The target is a SixA phosphatase family protein from Gleimia hominis.

Target sequence: MRVVLMRHGEANWGYHDLGRPLTTMGMQQAGFAARHIARYVTEPLLLTSPAARAQQSAQIIAVELGVEPIVMNEIYYGDEDDLCRLVTSFTDPQIVVVGHMPTVLAAAENLVTDEESHRVRAVGGAPATHWIIDRAPNSPTRSGTLVAAGAPTLS

Starting minibinder: HISEEELQKRIEKFQERLKEEILDDLNVDSAKVVVYRDNEGKLRLNIQIKKGGEVREIDYPLEVKEP

All structures and binding effects here are model predictions, so experiments could show something different.

## Step 1: positions 62 and 65

With L to F at position 62 and K to V at position 65, predicted affinity increases over the starting design, which has no reliable placement on the target. Both residues sit in the binder's C-terminal loop. F62 now rests against target Y77, and V65 against target E74, Y77, G78 and D82. Nonpolar packing around the tyrosine plausibly anchors the loop, though neither mutation can be credited alone. This becomes the reference.

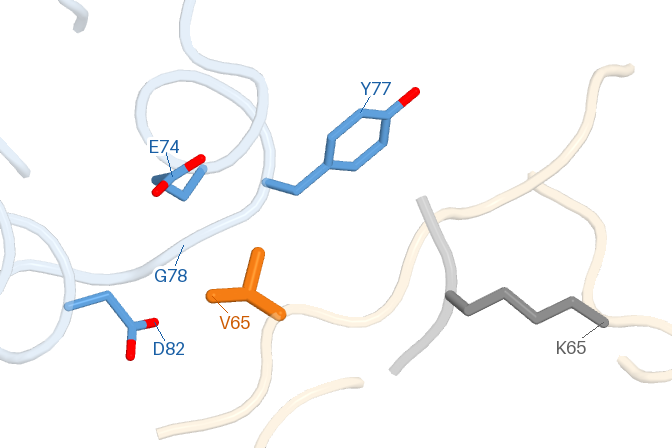
K to V at position 65 by target E74, Y77, G78 and D82, with the old binder laid onto the new pose (old side chain gray, new orange, target blue). Only one of the repeated predictions is pictured each time, with dashes for its possible hydrogen bonds; the description keeps to bonds found in a majority of the models.

## Step 2: positions 20, 26 and 62

In silico, E to Q at position 20, L to E at position 26 and F to M at position 62 should together lower affinity. In the reference, helix residue E20 grazes target P102, while loop residues L26 and F62 lie against target R20 and Y77 respectively. The variant cannot be placed confidently, so disturbed packing is only a guess at the cause.

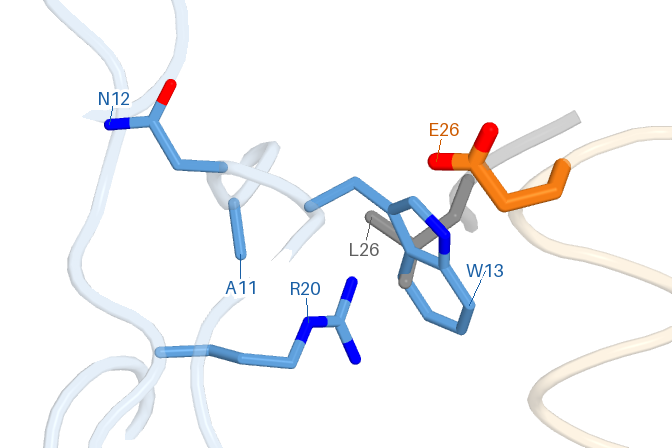
L to E at position 26, with target A11, N12, W13 and R20.

## Step 3: position 14

As for F to I at position 14, the binder is predicted to bind much more loosely. F14 reaches from the binder's helix to target Y76 and Y77, and with isoleucine no dependable pose emerges. A smaller, branched side chain probably cannot replace a flat ring against these tyrosines.

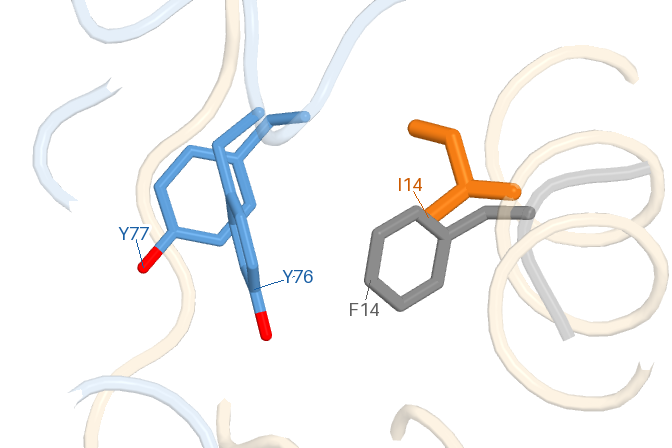
F to I at position 14, with target Y76 and Y77.

## Step 4: position 60

Y to E at position 60 is expected to leave the binder binding far more tightly. On the binder's third strand, Y60 touches target H16 and L18 and hydrogen bonds to target Y76. E60 instead sits against target H16 and D17 and hydrogen bonds to the backbone of D17 and L18. Those residues begin a helix, where exposed backbone NH groups would suit a carboxylate. Binder K51 loses contact with target W13, but the mutation is kept.

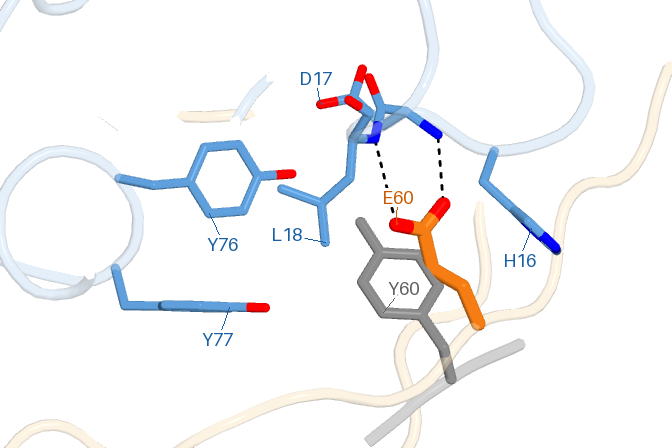
Y to E at position 60, with target H16, D17, L18 and Y76.

## Step 5: positions 56 and 60

The computed outcome of R to V at position 56 with E to K at position 60 is a large loss of binding. In the reference's third strand, R56 leans on target W13 and E60 bonds to the target backbone. The variant has no trustworthy pose. Lysine cannot accept hydrogen bonds as glutamate does, which is a likely cause, but losing R56 may also matter.

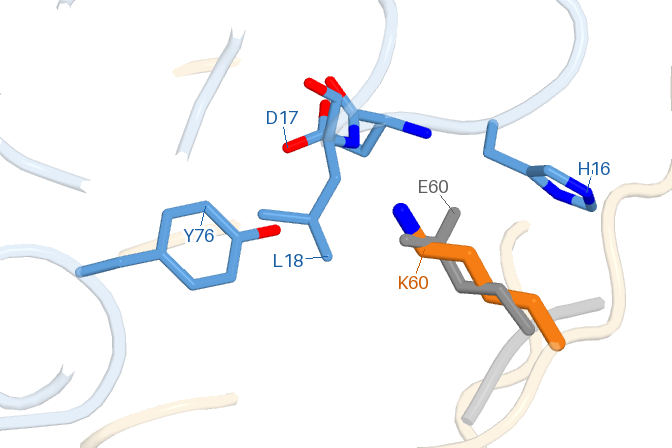
E to K at position 60 by target H16, D17 and L18, with the variant laid onto the earlier pose.

## Step 6: position 60

After E to H at position 60, modelled affinity decreases. H60 hydrogen bonds to target H16 and the D17 backbone, but the bond to target L18 is gone. Elsewhere, binder E21 gains a salt bridge to target R20, while binder E63 loses target N73 and Y77. Histidine seems only a partial substitute for the carboxylate, so E60 stays.

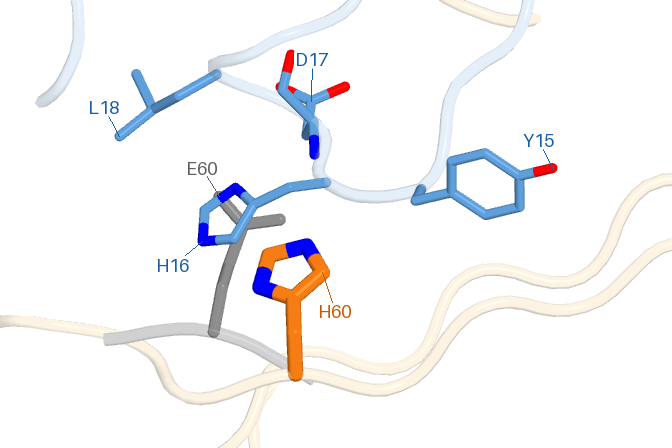
E to H at position 60, with target Y15, H16, D17 and L18.

## Step 7: position 21

By computation, E to R at position 21 should lower affinity. From the binder's helix, E21 forms a salt bridge with target R53 and hydrogen bonds to target H8 and H100. R21 reaches the backbone of target Y76 and M101, but puts a positive charge beside R53. That repulsion probably outweighs the gains, including a new bridge from binder D25 to R53.

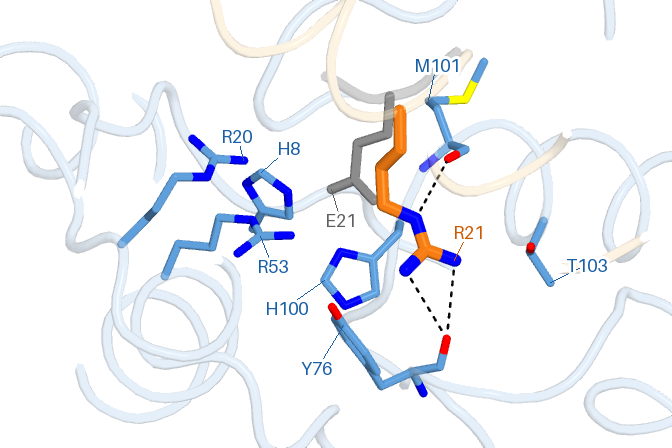
E to R at position 21, with target H8, R53, Y76, H100 and M101.

## Step 8: position 21

With E to Y at position 21, predicted binding is far looser. No convincing pose remains, so the new contacts are unknown. A bulky neutral ring cannot reproduce the salt bridge to target R53, and it may also crowd the space beside target H100.

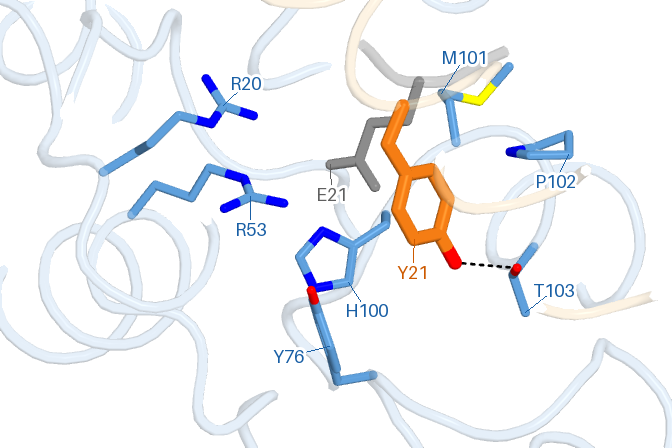
E to Y at position 21, with target R20, R53, Y76 and H100.

## Step 9: position 18

L to K at position 18 is predicted to leave the binder binding more tightly. Helix residue L18 only brushes target D17 and Y76, whereas K18 packs against both and forms a salt bridge with D17. That pairing seems to outweigh the nearby positive charge of target R53. Binder D25 also gains a bridge to R53 and binder I47 meets D17, although binder E21 loses its bond to target H8. K18 joins the reference.

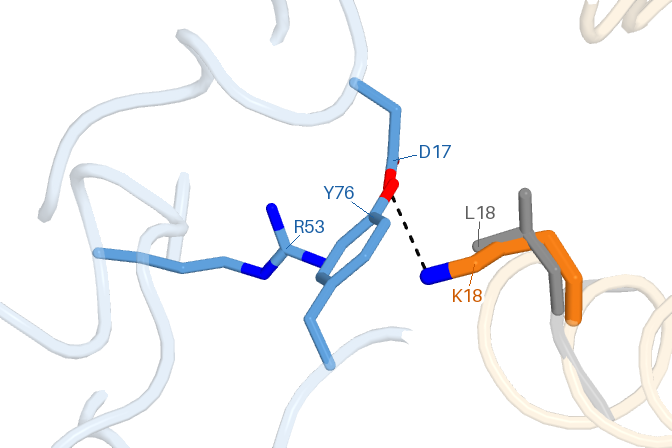
L to K at position 18, with target D17, R53 and Y76.

## Step 10: positions 21, 26 and 59

The modelled result of E to M at position 21, L to K at position 26 and D to S at position 59 is a large loss of binding. The variant has no clear placement. In the reference, E21 pairs with target R53, L26 covers target W13 and R20, and D59 skims target H16. Removing the acid and putting lysine near R20 are both plausible causes, but this step cannot separate them.

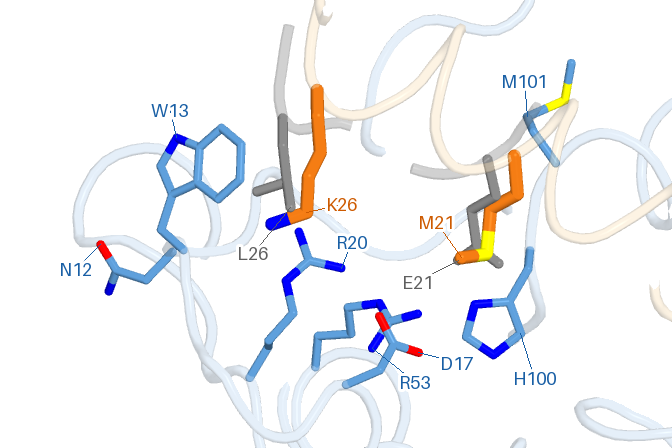
E to M at position 21 and L to K at position 26, with target W13, R20, R53 and H100.

## Step 11: position 65

Following V to E at position 65, predicted affinity decreases. V65 nestles against target E74 and Y77, while E65 makes no lasting contact, and binder E63 loses target N73 and Y77. Target E74 and D82 make this patch acidic, so it likely repels another carboxylate.

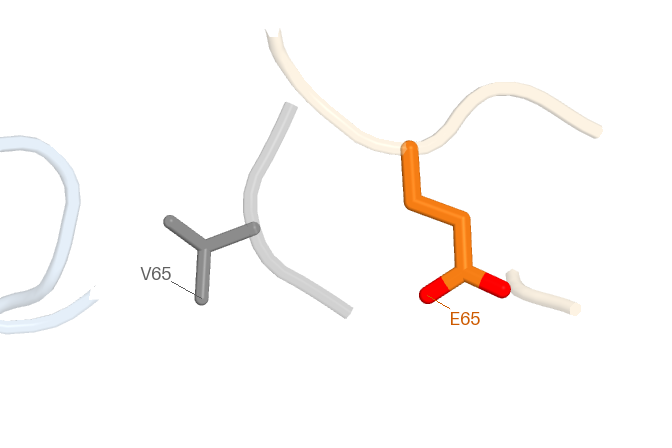
V to E at position 65, with the old binder laid onto the new pose and no target residue close enough to draw.

## Step 12: position 9

In silico, K to R at position 9 should not appreciably alter affinity. Neither side chain at this helix position keeps in touch with the target, and the charge is conserved. The reference retains K9.

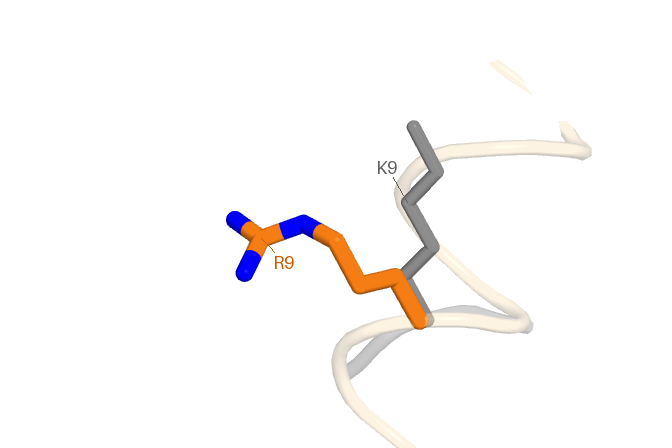
K to R at position 9, with no target residue near enough to show.

## Step 13: positions 13 and 59

For K to Y at position 13 with D to T at position 59, the prediction is much looser binding. Helix residue K13 has a salt bridge to target D79. Y13 still touches D79 and hydrogen bonds to target E80, but lacks the charge. Binder R17 also loses D79 and shifts a backbone bond from target Y77 to Y76. Position 59 hardly meets target H16 either way, so the helix changes are the likelier cause, though they are not tested alone.

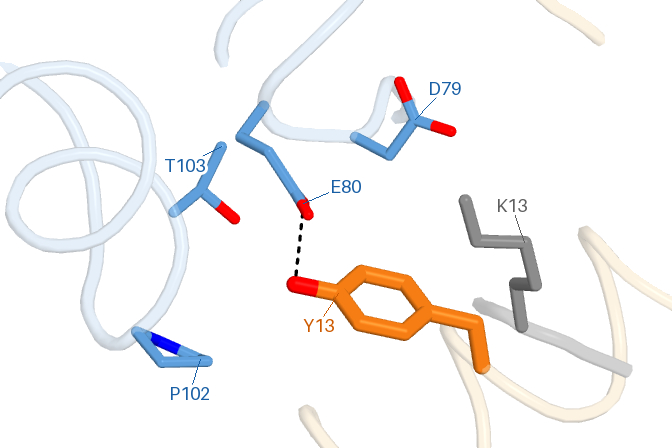
K to Y at position 13, with target D79, E80, P102 and T103.

## Step 14: positions 49, 58 and 59

Together, I to V at position 49, I to A at position 58 and D to I at position 59 are expected to leave the binder binding more tightly. Among these strand residues, V49 keeps target W13, A58 keeps target H16 but gives up Y15, and I59 still only grazes H16. Binder P61 gains a backbone hydrogen bond to target Y77, while binder K13 loses target D79 and binder E60 comes close to the like charge of target D17. These contacts do not clearly explain the gain. All three mutations are carried forward.

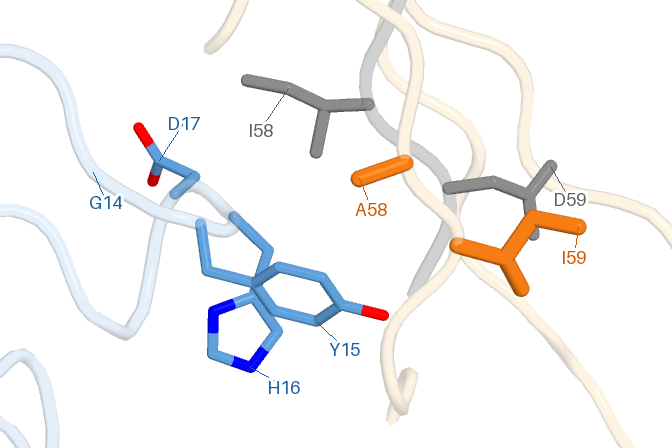
I to A at position 58 and D to I at position 59, with target G14, Y15, H16 and D17.

## Step 15: positions 18 and 60

The predicted outcome of K to M at position 18 with E to K at position 60 is a large loss of binding. M18 still touches target Y76 but has no bridge to target D17. K60 still touches target H16 but loses the backbone bonds to D17 and L18. Since some packing survives at both sites, the polar interactions appear to be what counts, though their separate shares are unknown.

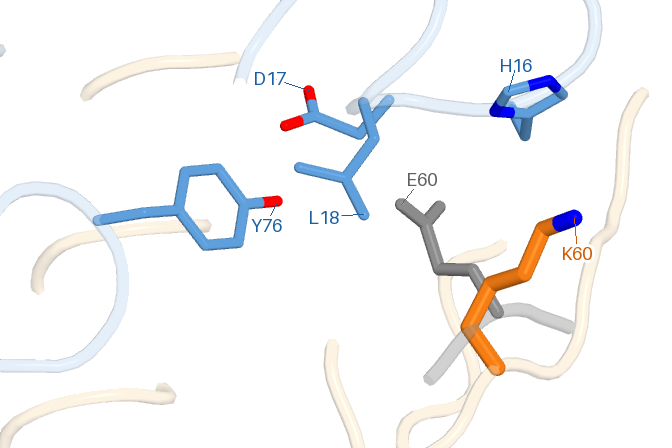
E to K at position 60, with target H16, D17, L18 and Y76.

## Step 16: position 25

With D to K at position 25, computed affinity decreases sharply. D25, at the end of the binder's helix, forms salt bridges with target R7 and R20, and the lysine variant finds no reliable pose. Reversing the charge presumably turns attraction to both arginines into repulsion.

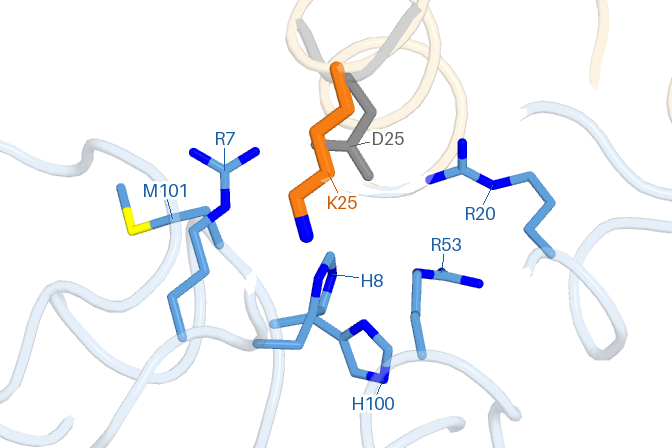
D to K at position 25 by target R7, R20 and R53, with the variant laid onto the earlier pose.

## Step 17: position 67

In the model, P to L at position 67 should lower affinity. The binder's terminal proline scarcely reaches target R85, while leucine lies against target E74, D82 and R85. However, binder R10 loses its salt bridge to D82 and binder A58 loses target H16. The added packing may come at the expense of more useful contacts.

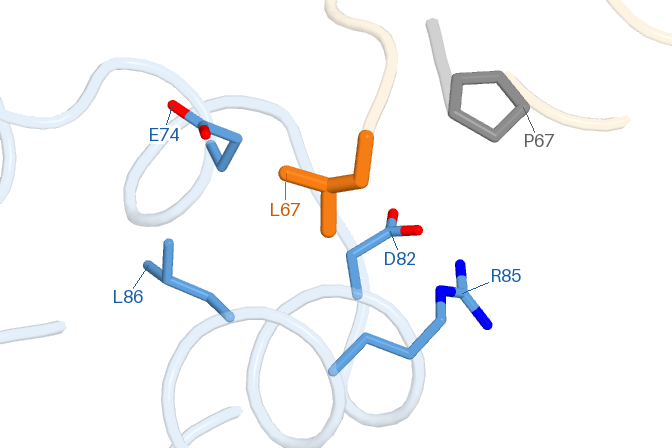
P to L at position 67 by target E74, D82, R85 and L86, with the old binder laid onto the new pose.

## Step 18: positions 24 and 58

As for D to W at position 24 with A to T at position 58, predicted binding is far looser. Helix residue D24 bridges to target R7, whereas W24 rests on target M101 and G125. On the strand, T58 touches target Y15 in place of H16, and binder P61 loses its bond to target Y77. The lost salt bridge is a reasonable suspect, but either mutation could contribute.

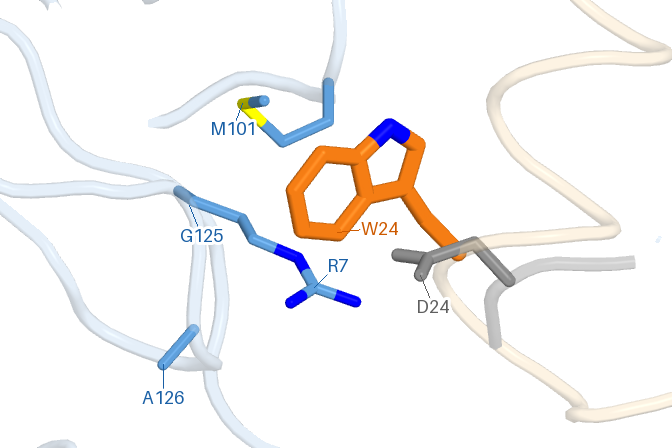
D to W at position 24, with target R7, M101, G125 and A126.

## What this target wants

The best design is the reference from step 14, which also carries the mutations of steps 1, 4 and 9. It has a confidently modelled interface and is predicted to bind far better than the start.

Final sequence: HISEEELQKRIEKFQERKKEEILDDLNVDSAKVVVYRDNEGKLRLNIQVKKGGEVREAIEPFEVVEP

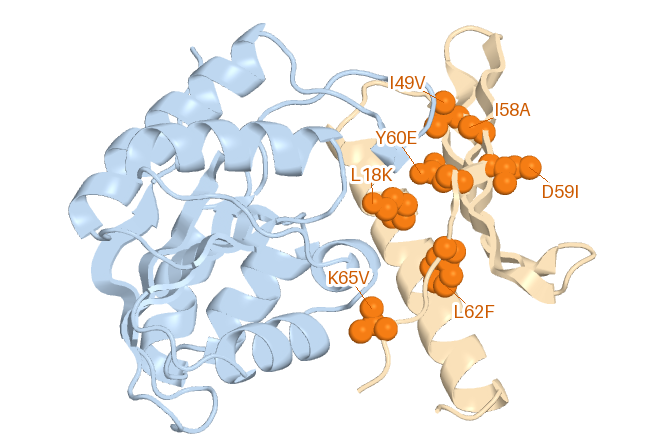
The final complex, with the target pale blue, the binder pale orange and side chains that differ from the start as orange spheres.

The predictions favor a binder helix whose charges complement the target's. Acids at binder positions 21, 24 and 25 meet target R53, R7 and R20, with single mutations supporting the acids at 21 and 25. Basic binder residues K18 and R10 pair with target D17 and D82 respectively, and binder R17 bonds to the backbone of target Y77 and G78. On the strand, glutamate is the preferred residue of those tried at position 60, apparently because it accepts backbone hydrogen bonds from target D17 and L18.

They also favor covering the target's aromatic residues. Target Y77 takes an aromatic ring at binder position 14, along with binder F62 and a small nonpolar residue at 65. Target W13 is covered by binder L26, V49 and R56, although none of these is tested alone.

The changes to avoid, by these predictions, are positive or bulky neutral replacements for the binder's interface acids, an acid at position 65, loss of the ring at position 14, and added hydrophobic bulk that costs an existing salt bridge.